Nanobody mutations against a cupin barrel protein

The target was a Cupin 2 conserved barrel domain-containing protein from Candidatus Gottesmanbacteria.

Target sequence: MTKIISQITTKSGHQLFVHVRLTAKKTEFVTKNDFFLQIGQLVFEKNYEAKKHKHVLNVRRIPYTAEFLLVQSGRLEYFIWDYDNAEKLIKTGIAKANDLLILGKVAHSFRSLSKTRIIEVKQGPYLGKLDKIYS

Starting nanobody, numbered sequentially like the target: QVQLQESGGGLEQPGGSLRLSCATSGVLVRYLTLGWYRQAPGKQRELVATFTILGVTDYADFVEGRFTISRDNAKNTVYLQMNGLRPEDTAVYYCHAFLLSANMANSKSYWGQGTQVTVSS

All structures and binding changes described here were predicted by computer, and none was measured.

In the first round, L54K appeared inconsequential for predicted binding. Leu54, in the nanobody's CDR2, had rested against Lys91 and Thr92 of the target, whereas lysine kept only the contact with Thr92. Nearby, the nanobody's Thr52 lost its hydrogen bond to Thr92, and its Val56 left the target's Gly93. These contacts apparently contributed little. The starting design remained the parent, the design on which further mutations were made.

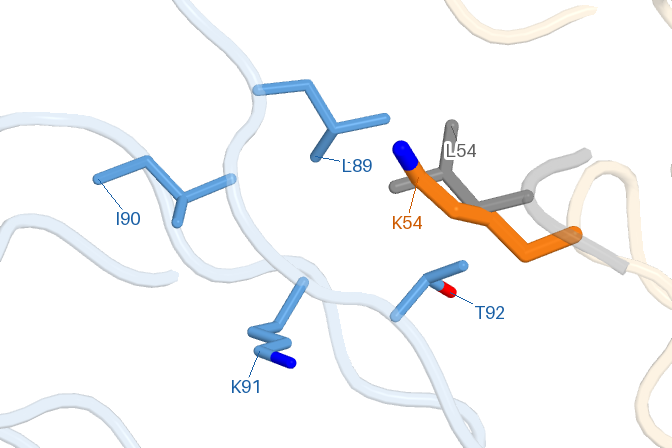
L54K beside target residues Leu89, Lys91 and Thr92, with the old side chain in gray, the new one in orange and the target's residues in blue. Each close-up shows one of several predicted models, with close polar atoms joined by dashes; the discussion ignores those that don't recur across predictions.

In terms of binding the target, F98R was predicted to make the nanobody far inferior to the parent. Phe98, in CDR3, had packed against the target's Phe79 and Arg111, and with arginine there the complex could not be modelled reliably. The mutation probably both removed a well-fitted ring and brought a positive charge close to Arg111.

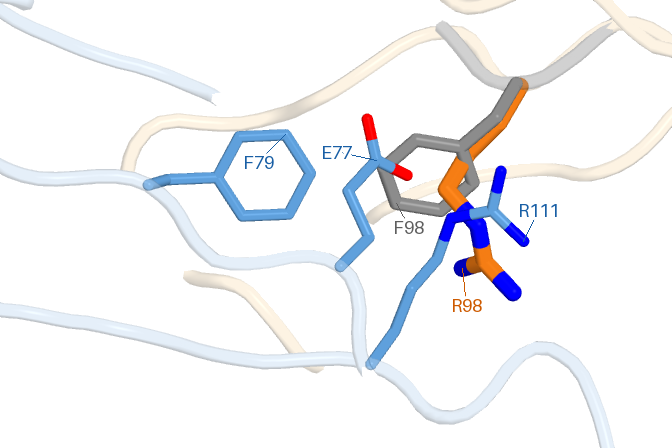
F98R laid onto the parent's pose, with target residues Glu77, Phe79 and Arg111.

The F98D variant showed much poorer predicted binding, again without a dependable docking arrangement. Aspartate might in principle pair with the target's Arg111, but it is short and offers little nonpolar surface to Phe79. Since neither charge was tolerated, the loss of the ring seemed a better explanation than repulsion alone.

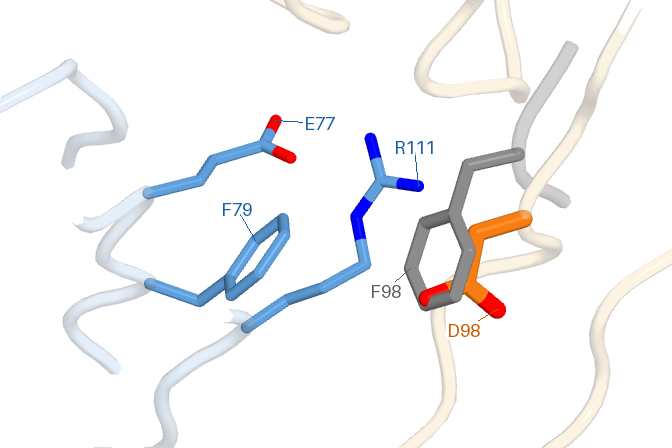
F98D with target residues Glu77, Phe79 and Arg111.

D58T/Y59R appeared strongly detrimental to modelled binding. In the parent's CDR2, Asp58 had formed a salt bridge with the target's Arg75 and leaned on Ile94, while the backbone of Tyr59 was hydrogen-bonded to Arg75. The variant could not be placed on the target with any certainty. Removing an acid and adding a base near Arg75 plausibly spoiled the charge match, although the two effects could not be separated.

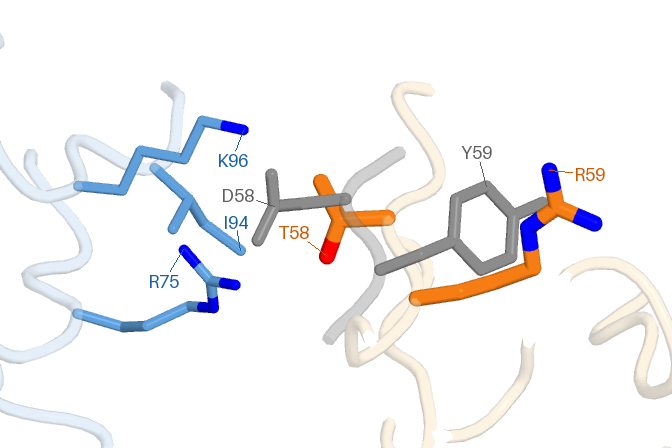
D58T/Y59R with target residues Arg75, Ile94 and Lys96.

T50Q was expected to make the nanobody a far weaker binder than the parent. Thr50, in CDR2, had sat against the target's Ile94 and Leu113, and no trustworthy complex emerged with glutamine. A compact, branched residue suits such aliphatic neighbors, and the longer amide may have been too large or too polar for the space.

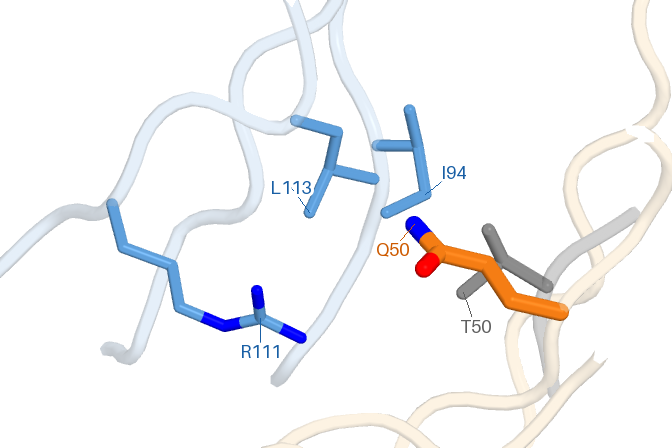
T50Q laid onto the parent's pose, with target residues Ile94, Arg111 and Leu113.

The Y59E variant showed better predicted binding and became the parent. Like the tyrosine before it, Glu59 in CDR2 formed a hydrogen bond to the target's Arg75 through its backbone, so the contacts did not explain the gain. Extra negative charge in the general vicinity of Arg75 might have helped, but no new salt bridge was seen.

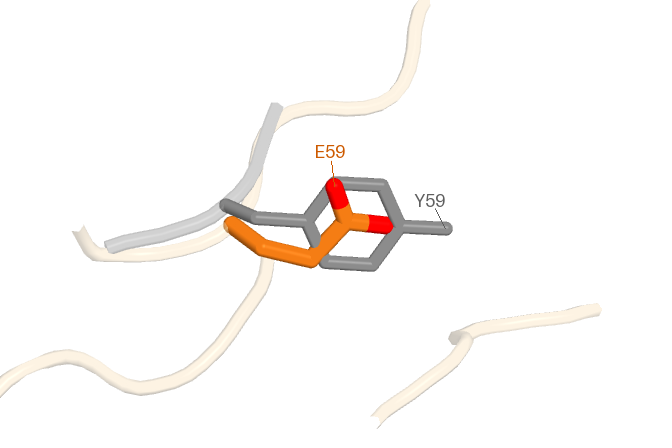
Y59E, with no target residue close enough to be drawn.

L54D/M104W appeared beneficial to computed binding, and both mutations were carried forward alongside Y59E. Leu54 had by then been touching the target's Leu89, Lys91 and Thr92. Aspartate exchanged this packing for hydrogen bonding to Thr92, including its backbone. In CDR3, Met104 had reached only the target's Ser109, whereas the broad ring of tryptophan also covered Phe79 and Phe110. The nanobody gave up the hydrogen bond from Thr52 to Thr92, along with the contacts of Val56 with Gly93 and Ala102 with Trp81. Either the polar attachment or the wider aromatic surface could have outweighed those losses, and this round alone could not tell which.

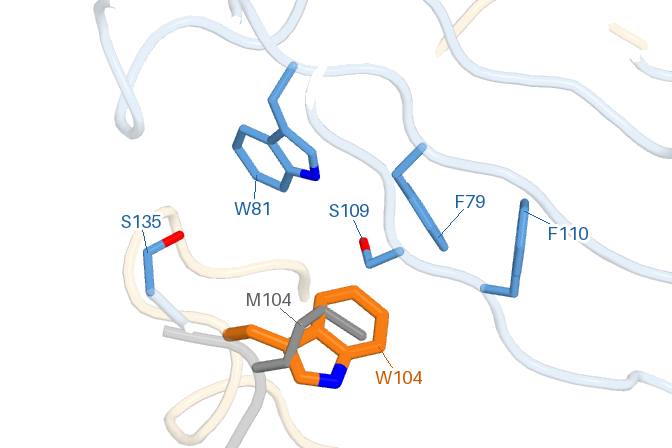
M104W with target residues Phe79, Trp81, Ser109, Phe110 and Ser135.

For binding the target, D54L/L100F was predicted to leave the nanobody well below the parent. Leu54 merely touched the target's Thr92, without the hydrogen bonding that aspartate had supplied. In CDR3, Phe100 met the same target residues as Leu100 had, namely Phe79, Trp81 and Leu89. However, the nanobody's Trp104 lost Phe110 and gained Trp81, and its Asp58 lost a salt bridge that the parent made with the target's Lys96. The larger ring may have disturbed the fit, but the change at position 54 could also have contributed.

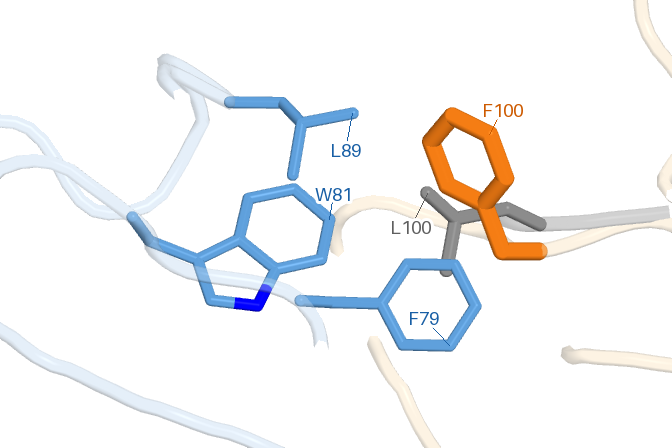
L100F with target residues Phe79, Trp81 and Leu89.

The D54L variant showed poorer predicted binding. Leucine again lay against the target's Leu89, Lys91 and Thr92, and the nanobody recovered both the Thr52 hydrogen bond to Thr92 and the Val56 contact with Gly93. These evidently did not make up for the aspartate. This single mutation showed that Asp54 was favored over leucine, possibly because of its hydrogen bonding to Thr92. The drop was also smaller than with D54L/L100F, suggesting that Phe100 had carried a cost of its own.

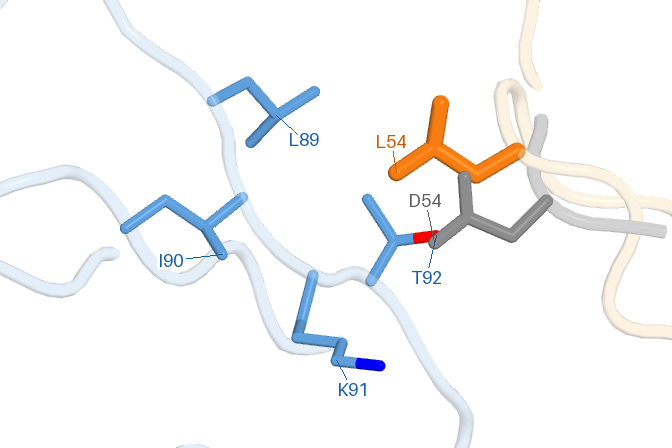
D54L with target residues Leu89, Lys91 and Thr92.

F98Q appeared highly detrimental to predicted binding, and the variant had no well-defined position on the target. Glutamine is uncharged, so this result strengthened the inference that the target's Phe79 and Arg111 needed the phenyl ring itself. Such a ring can pack against both another aromatic group and the flat face of an arginine.

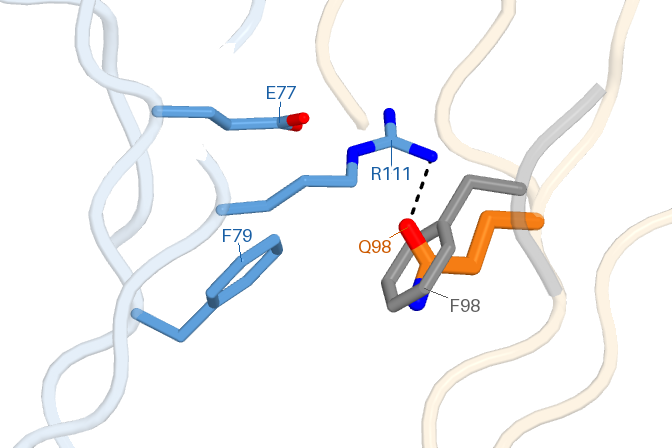
F98Q with target residues Glu77, Phe79 and Arg111.

In modelled binding, F98Y/L100F made the nanobody much inferior to the parent. The parent's Phe98 and Leu100 had both pressed on the target's Phe79, and enlarging them together left no credible complex to inspect. Crowding was a possible cause. Because Phe100 was already suspect, the result did not establish whether tyrosine alone would be tolerated at position 98.

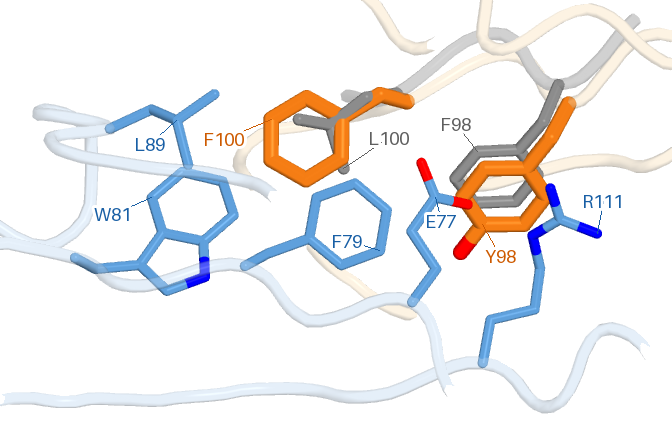
F98Y/L100F with target residues Glu77, Phe79, Trp81, Leu89 and Arg111.

The F98L/L100I variant showed a large loss of predicted binding. Leu98 kept the contact with the target's Arg111 but no longer reached Phe79, while Ile100 kept Phe79 and Trp81 but missed Leu89. Elsewhere on the nanobody, Thr33 gained contact with Phe79, Thr52 touched Gly93, Asp54 added a backbone hydrogen bond to Thr92, and Leu47 lost Arg75. Both replacements were hydrophobic, so shape and reach probably mattered as well as nonpolar character, although neither mutation could be blamed individually.

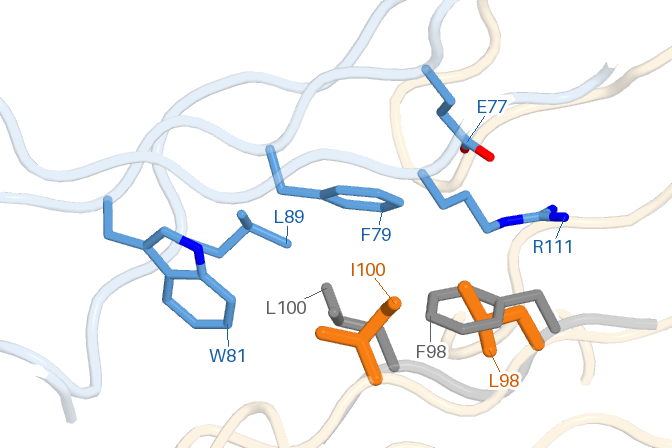
F98L/L100I with target residues Glu77, Phe79, Trp81, Leu89 and Arg111.

F98P/L100D appeared severely detrimental to computed binding, and its placement on the target was unreliable. The pair removed the side chains that had covered the target's Phe79, Trp81, Leu89 and Arg111. Proline may also have distorted the CDR3 backbone, while aspartate would have presented a charge to a largely nonpolar patch.

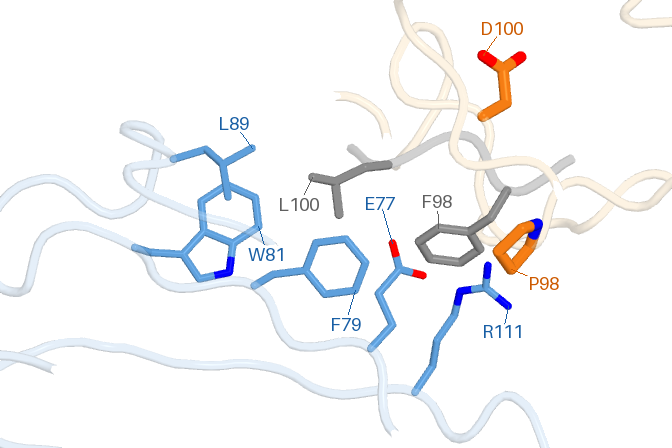
F98P/L100D laid onto the parent's pose, with target residues Glu77, Phe79, Trp81, Leu89 and Arg111.

As a binder, D54G/A102Q was predicted to be on par with the parent, which was retained. Gly54 only grazed the target's Thr92, without the aspartate's hydrogen bonding, and Gln102 in CDR3 lay against the target's Glu87 as alanine had. The contacts did not explain why nothing was lost. Glutamine may have compensated, or the advantage of Asp54 over leucine may have owed less to hydrogen bonding than to the removal of a bulky side chain.

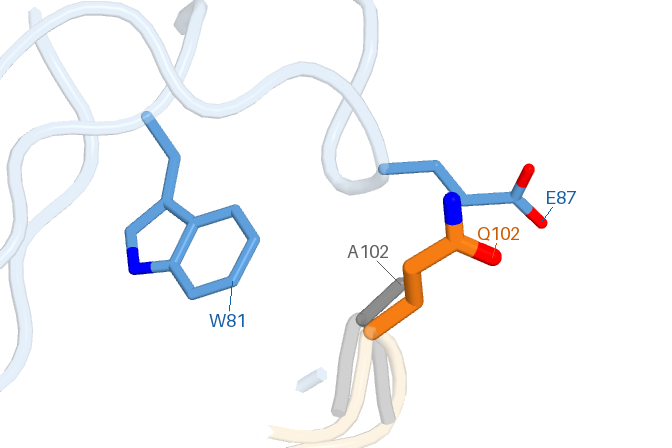
A102Q with target residues Trp81 and Glu87.

The D58K/N103H variant showed far poorer predicted binding and yielded no convincing complex. The parent's Asp58 had formed salt bridges with the target's Arg75 and Lys96, whereas Asn103 in CDR3 had only brushed the target's Ser135. Placing lysine between those basic residues was the likelier cause, in keeping with D58T/Y59R, but position 58 was never changed alone.

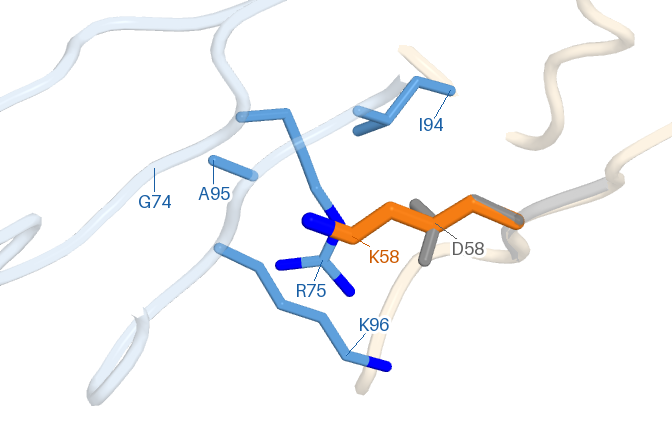
D58K laid onto the parent's pose, with target residues Arg75, Ile94 and Lys96.

The best design overall was L54D/Y59E/M104W. Its predicted binding was far better than that of the starting nanobody, and its interface was modelled with moderate confidence.

Final sequence: QVQLQESGGGLEQPGGSLRLSCATSGVLVRYLTLGWYRQAPGKQRELVATFTIDGVTDEADFVEGRFTISRDNAKNTVYLQMNGLRPEDTAVYYCHAFLLSANWANSKSYWGQGTQVTVSS

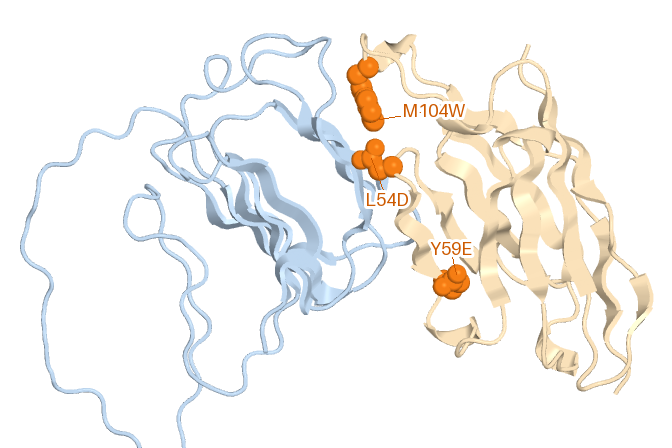
The whole final complex, with the target in pale blue, the nanobody in pale orange and the side chains that differ from the start as orange spheres.

Taken together, the predictions favored a closely fitted hydrophobic CDR3 over the target's Phe79, Trp81, Leu89 and Arg111, with phenylalanine at nanobody position 98 and leucine at 100. Tryptophan at 104 extended this surface to the target's Phe110, although its separate benefit was not established. They also favored a compact residue at 50 against the target's Ile94 and Leu113, and acidic residues around its Arg75 and Lys96. There, the nanobody's Asp58 and framework Asp61 made the salt bridges, and glutamate was preferred to tyrosine at 59. Position 54, beside the target's Thr92, was more forgiving, with aspartate preferred to leucine. The predictions argued against charged or polar replacements for Phe98, reshaping the pair at 98 and 100, a long polar side chain at 50, and trading the acid at 58 for a more positive surface.